The target is the glyoxalase-related protein domain-containing protein from Alphaproteobacteria.

Target sequence: MINQDLTASNLKQQATRLRKFLATKNIEIGHSLALEAIANQHGYRDWNVLCSKLEPEEPTWPEIGKRVSGTYLGHAFTGIVHSVHVSKQPNIRRYTFLFDKPVDVVKSDKFTNLRRRISLDLNADLISVNTKGVIDNLLILDR

Starting minibinder: QEYKELAKRAKKLLDKLSGNVEYSDYRFAKGGGYYYSFYNPELDDWWKVHEKNLSDLIEYLENQ

Predicted starting complex, target first:
């Protein structure tokens, strides 16, 4: 039965164990070849292809009321999760944050725009995405 | 006053960009003149600008 928790870390350990076993049989292979062999056993041409198909390691999706920190438009912030909405896209959630201190989101000495609340879509890496699901880096949560 | 017309222009631009902006003014005693402020209750954000800089704000908003 295939372990559904397979990760790049676990697969690299398999490659290391393969190298060690083959060494006991006087067969020396490099680490890259061992990774390729593991990828082939899972039905992929090489390690890079297998890695591209692995799910990201599960991030902890912050819950409503959790205290968070990160950057918004390049400005550091702290605050709380005000709301979370799930969408039809399984790895994108719409977050609303309330900042502890307003963030001045314009670069000007002639006027200010102080923002305390922001709503945007985050991917599973907790990085904001646009309406097409493409990373826009407007907001990045600290892990 | 000429600055009130610029403030109305700025509010109109903000209404187009982010919707329903509340507008106010108040006198800044040091140095004279008025600060104009615009609040967007949907975003809970705040714009603040001295009257002498309203044209700079308008130019910024027109390029958004």

All structures and outcomes here are computed predictions, not experimental measurements.

In round 1, Leu43Phe + Val49Leu + Asn53Ala + Leu57Ile is a large predicted loss for binding against the starting design, our first reference. Ala53 cannot keep Asn53's hydrogen bond to the backbone of target Lys110, and the replacements at 49 and 57 reshape side chains resting on target Phe111. The variant has no reliable placement, so the cause is uncertain.

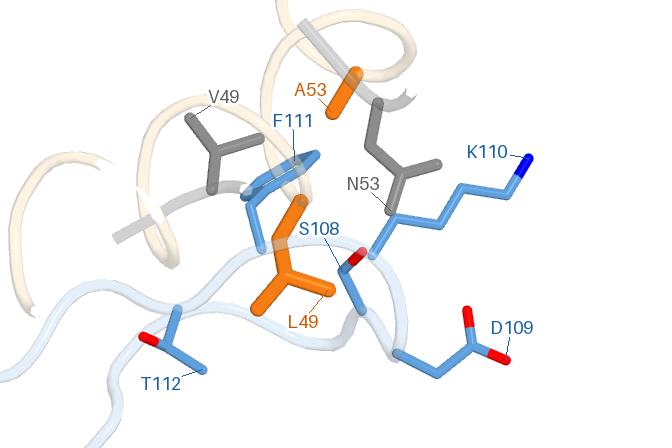
Val49Leu and Asn53Ala overlaid on the reference pose near target Lys110 and Phe111, with old side chains gray, new ones orange and target residues blue. Each close-up shows one of several predicted models, with close polar atoms joined by dashes; the discussion ignores those that don't recur across predictions.

In round 2, Asp45Val + Trp47Ser + Asn53Tyr + Leu57Thr sharply reduces predicted binding. No dependable complex emerges. Likely costs are Asp45's salt bridge to target Arg115 and the broad ring that Trp47 lays against target Val106, Phe111 and Asn113.

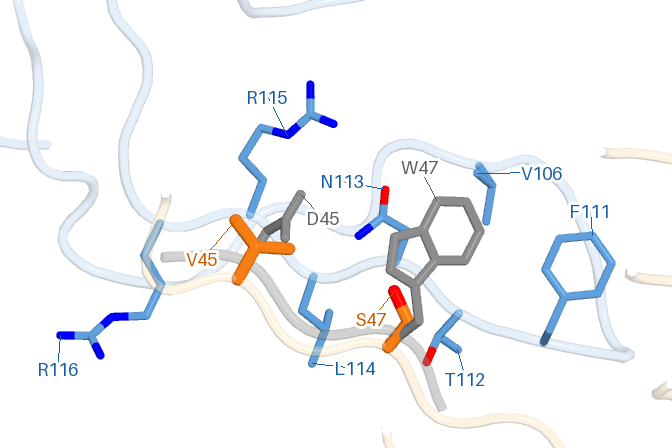
Trp47Ser and Asp45Val overlaid on the reference pose near target Val106, Phe111 and Arg115.

Against the reference, round 3's Leu13Ile + Asp45Glu + Asn53Phe variant wins on predicted affinity. On the binder's third strand, Glu45 keeps the salt bridge to target Arg115 and adds a hydrogen bond to Asn113, plausibly through its longer reach. Loop residue Phe53 loses the hydrogen bond to target Lys110 but still leans on it, while Ile13 makes no lasting target contact. None can be credited alone, and all three enter the new reference.

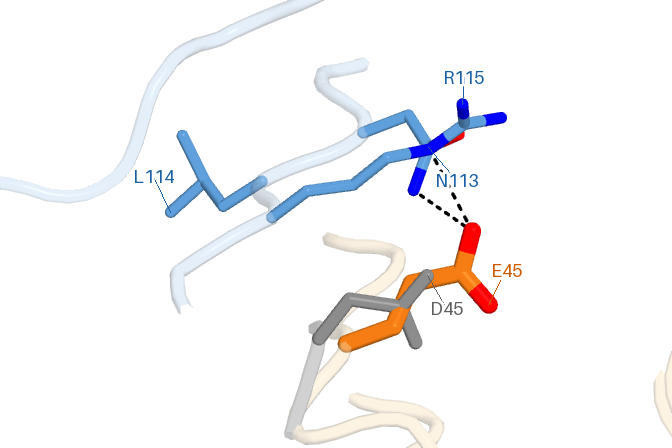
Asp45Glu beside target Asn113, Leu114 and Arg115.

For round 4's Glu42Gln + Glu45His + Leu57Ile + Tyr60Phe, predicted affinity is far lower than the reference's. Histidine lacks the negative charge that pairs Glu45 with target Arg115, and Phe60 drops the hydroxyl from a ring touching target Val106 and Phe111. The lost charge may matter, but the new contacts cannot be established.

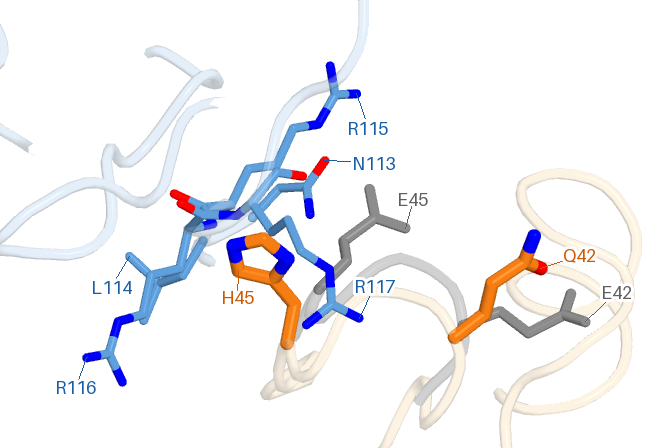
Glu45His and Glu42Gln overlaid on the reference pose near target Asn113, Arg115 and Arg117.

Carrying Glu45Gly + Trp47Phe + Val49Leu + Leu57Phe in round 5, the binder is predicted to bind far worse than the reference. Its position on the target is unresolved. Glycine removes the acid facing target Arg115 and may loosen the strand, while the other replacements all alter the fit around target Phe111.

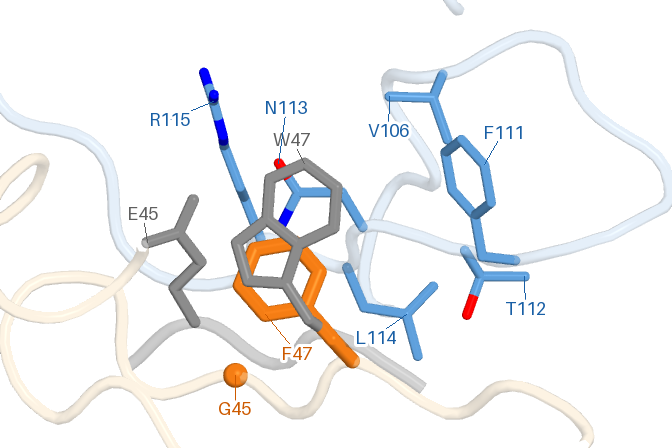
Trp47Phe and Glu45Gly overlaid on the reference pose near target Phe111, Asn113 and Arg115.

In round 6, Trp47Ala + Lys48His + Tyr60Leu is a large loss for predicted binding. Trp47 and Tyr60 both cover target Val106 and Phe111 in the reference. Removing their rings probably exposes that hydrophobic patch, though no trustworthy pose confirms it.

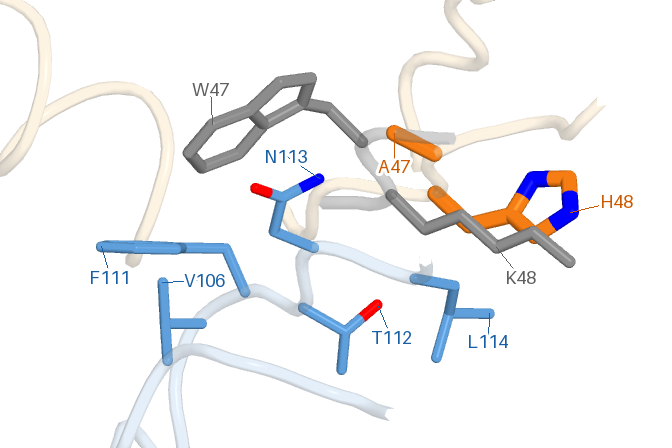
Lys48His and Trp47Ala overlaid on the reference pose near target Val106, Phe111 and Thr112.

In round 7, Leu43Arg + Asp44Glu + Lys48Ile + Ser55Asp boosts predicted binding. Glu44 keeps the backbone hydrogen bond to target Arg116 and restores a salt bridge to it, which Asp44 makes in the starting design but not in the reference. This may explain the gain, although it is not tested alone. Ile48 keeps the backbone pairing with target Thr112 but loses contact with Leu114. Position 43 still only grazes target Arg117, and 55 has no stable target contact. This variant becomes the reference.

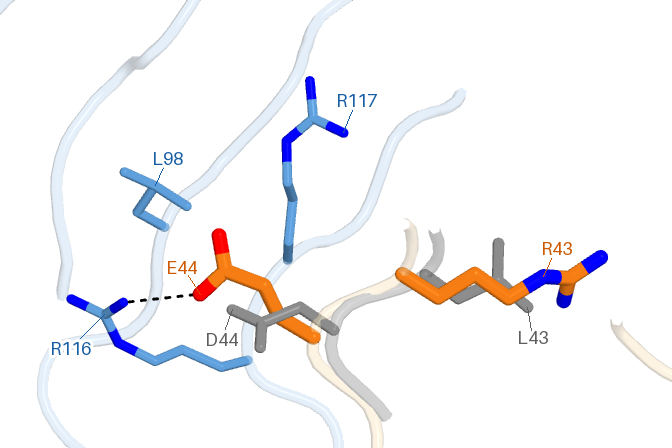
Asp44Glu and Leu43Arg beside target Leu98, Arg116 and Arg117.

Against that reference, round 8's Glu44Tyr + Glu45Asn + Phe53Gln variant loses heavily on predicted affinity. Tyr44 gains contact with target Leu98, Asn45 still hydrogen-bonds to target Asn113, and Gln53 stays against target Lys110. The salt bridges to target Arg115 and Arg116 disappear, however, suggesting that neutral contacts substitute poorly for charge pairing here.

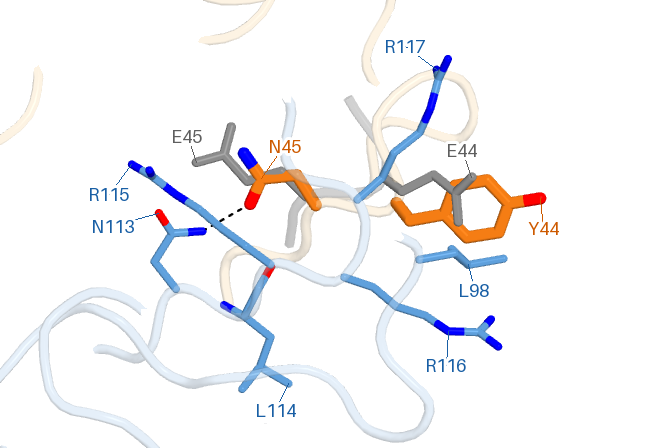
Glu44Tyr and Glu45Asn beside target Leu98, Asn113, Arg115 and Arg116.

For round 9's Glu45Leu + Asp56Asn + Leu57Tyr, computed affinity is far lower. The acids paired with target Arg115 and Lys110 both become neutral, and a bulkier ring replaces the second helix's Leu57 beside target Phe111. Either effect could hurt, but the variant cannot be placed with confidence.

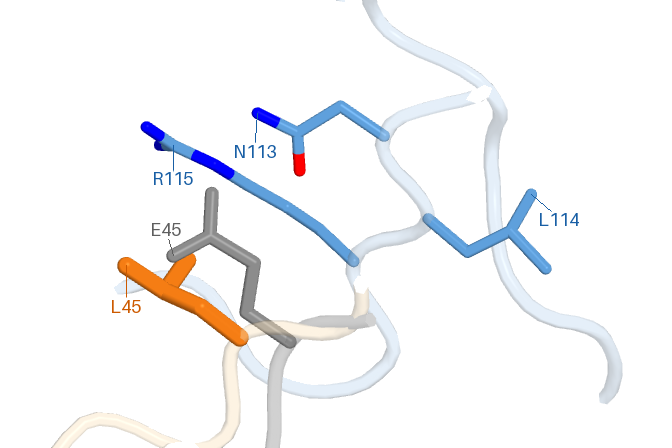
Glu45Leu with target Asn113, Leu114 and Arg115.

Carrying Trp46Arg + Asp56Gly + Tyr60Trp in round 10, the binder is expected to bind much worse than the reference. Arg46 keeps the backbone pairing with target Leu114 but loses tryptophan's packing against Pro102, Leu114 and Arg116, and its charge may suit this arginine-rich strand poorly. Gly56 gives up the salt bridge to target Lys110, and Trp60 holds target Phe111 but no longer Val106.

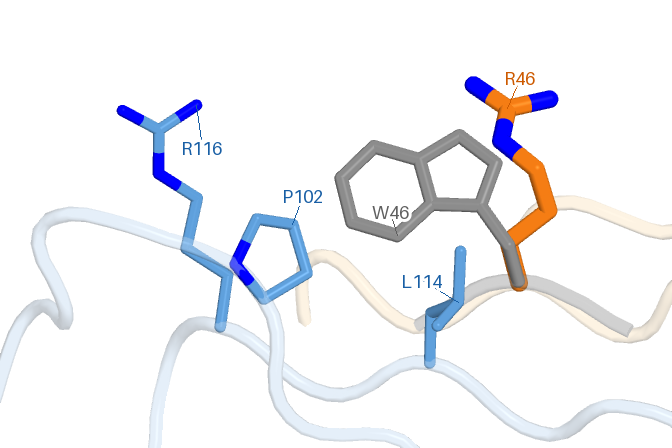
Trp46Arg beside target Pro102, Leu114 and Arg116.

In round 11, Glu44Ala + Glu45Asp + Asp56Tyr is a large predicted loss for binding, with no clear bound arrangement. The starting design shows that Asp45 can reach target Arg115, so suspicion falls more on removing the acids that pair with target Arg116 and Lys110.

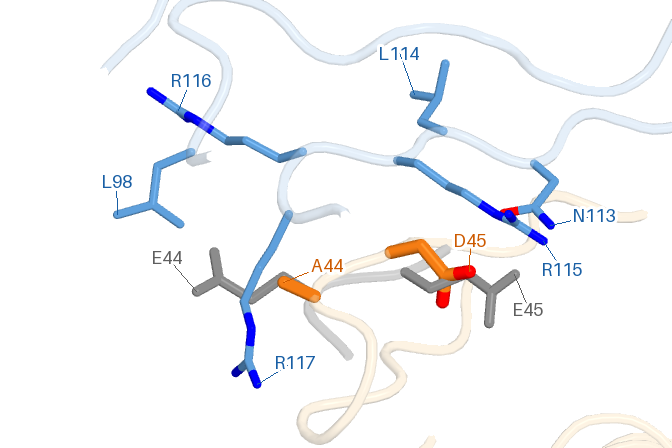
Glu44Ala and Glu45Asp with target Asn113, Arg115 and Arg116.

In round 12, Glu44Asp + Trp47Phe + Asp56Ser + Leu57Ala greatly reduces modelled binding. The binder shifts, none of the replaced positions holds a steady target contact, and Glu45 and Trp46 lose their hydrogen bonds to target Asn113. Shrinking the side chains around target Lys110 and Phe111 may remove support that keeps the strand in place.

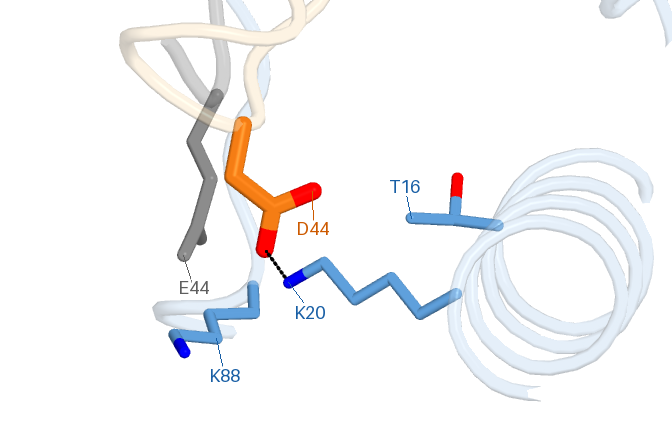
Glu44Asp with the old binder overlaid on the new pose, near target Thr16, Lys20 and Lys88.

Against the reference, round 13's Glu45Phe + Val49Ala + Phe53Lys variant loses on predicted affinity. Phe45 still lies against target Arg115, but without the salt bridge or the hydrogen bond to Asn113. The smaller Ala49 only brushes target Phe111, while Lys53 keeps contact with target Lys110. Binder Trp46 and Tyr60 also lose contacts, suggesting a wider loosening.

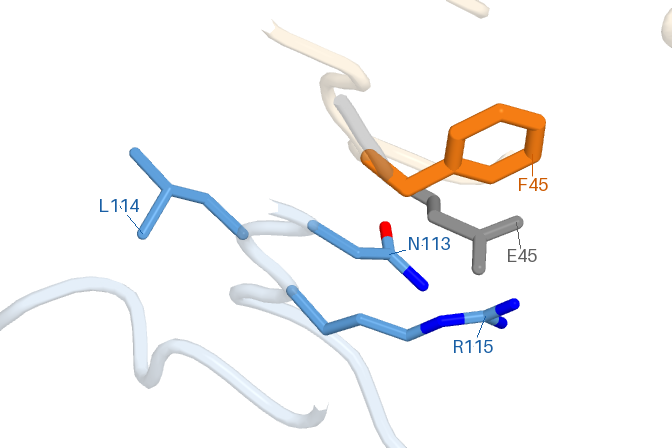
Glu45Phe beside target Asn113, Leu114 and Arg115.

For round 14's Glu44Ala + Ile48Lys + Leu57Ile, predicted affinity is much lower. Backbone pairing survives at 44 and 48, and Ile57 still meets target Phe111. Target Arg116, though, loses its salt bridge and its contact with binder Trp46, and binder Trp47 parts from target Val106. Backbone pairing alone appears insufficient.

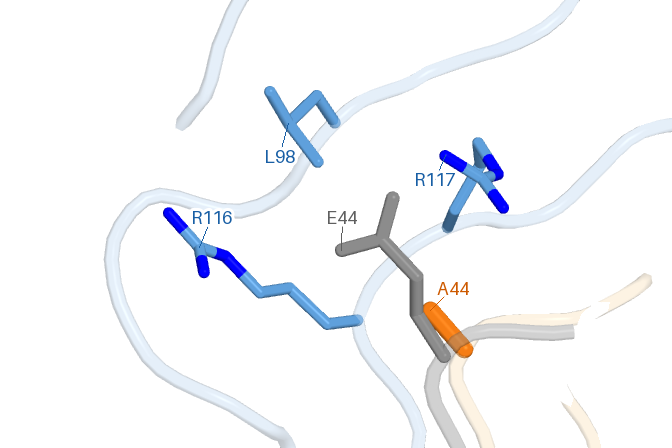
Glu44Ala beside target Leu98, Arg116 and Arg117.

Carrying Glu44Tyr + Ile48Ala + Phe53Leu in round 15, the binder is predicted to bind far worse than the reference. Ala48 and Leu53 keep their predecessors' contacts. Tyr44 again reaches target Leu98 but cannot form a salt bridge with Arg116, which also loses binder Trp46. This points to the acid at 44, although alanine may weaken the strand too.

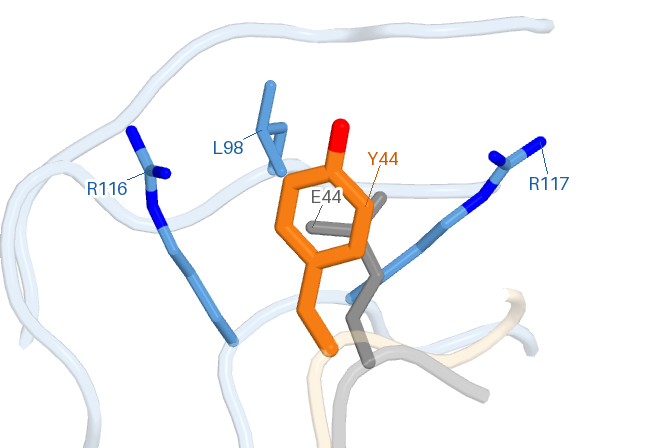
Glu44Tyr beside target Leu98, Arg116 and Arg117.

In round 16, Trp46Tyr + Val49Phe + Leu57Gln is a large loss for computed binding. Tyrosine offers less surface to target Pro102 and Leu114, Phe49 may crowd target Phe111, and Gln57 brings a polar group to that hydrophobic site. Without a reliable pose, these remain inferences.

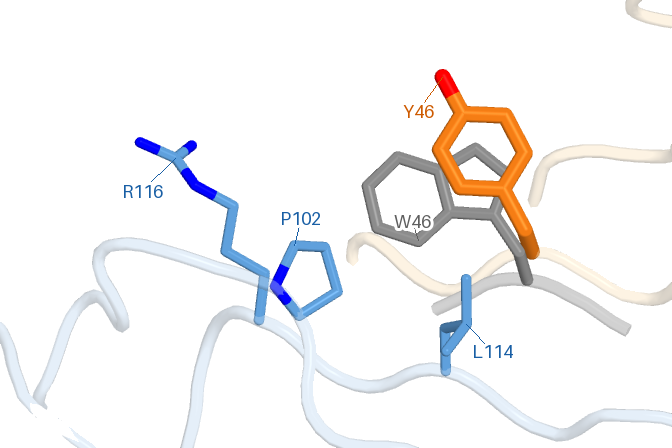
Trp46Tyr overlaid on the reference pose near target Pro102, Leu114 and Arg116.

In round 17, Arg9Lys + Asp25Ser + Glu42Tyr boosts predicted binding. Position 9 in the first helix and 25 in the first strand have no lasting target contact before or after, and loop position 42 still only skims target Arg117. The contacts do not explain the gain. All three replacements are kept.

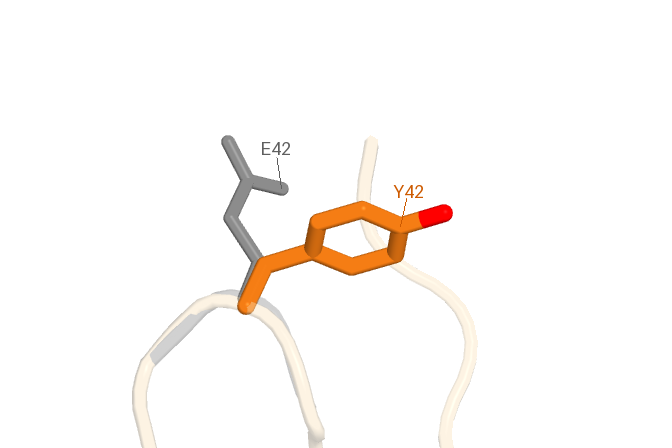
Glu42Tyr, with no target residue close enough to be drawn.

The best design combines rounds 3, 7 and 17 and is predicted to bind far better than the start: QEYKELAKKAKKILDKLSGNVEYSSYRFAKGGGYYYSFYNPYREEWWIVHEKFLDDLIEYLENQ

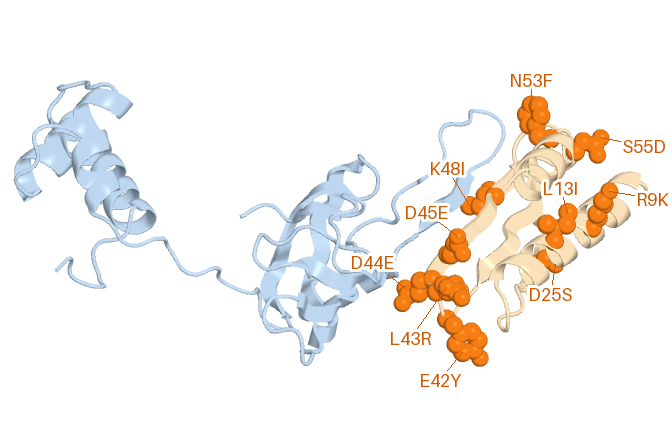
The final complex, with the target pale blue, the binder pale orange and side chains that differ from the start as orange spheres.

The predictions favor a binder strand whose positions 44, 46 and 48 pair backbone to backbone with target Arg116, Leu114 and Thr112. They also favor acids opposite the target's positive charges. In the confidently modelled final complex, binder Glu44 pairs with target Arg116 and Arg117, Glu45 with target Arg115, and Asp56 with target Lys110. Glutamate at 45 also reaches target Asn113.

Hydrophobic side chains carry the rest. Binder Trp46 spans target Pro102, Leu114 and Arg116, while binder Trp47, Val49, Leu57 and Tyr60 surround target Phe111, with the aromatic pair extending to Val106. Positions 48 and 53 accept some change, with isoleucine and phenylalanine in the best design.

The predictions disfavor neutralizing those acids, shrinking either tryptophan or reshaping the cluster around target Phe111, where even conservative replacements appear only in losing variants. Every round changes several residues, so these preferences rest on combinations and not on isolated tests.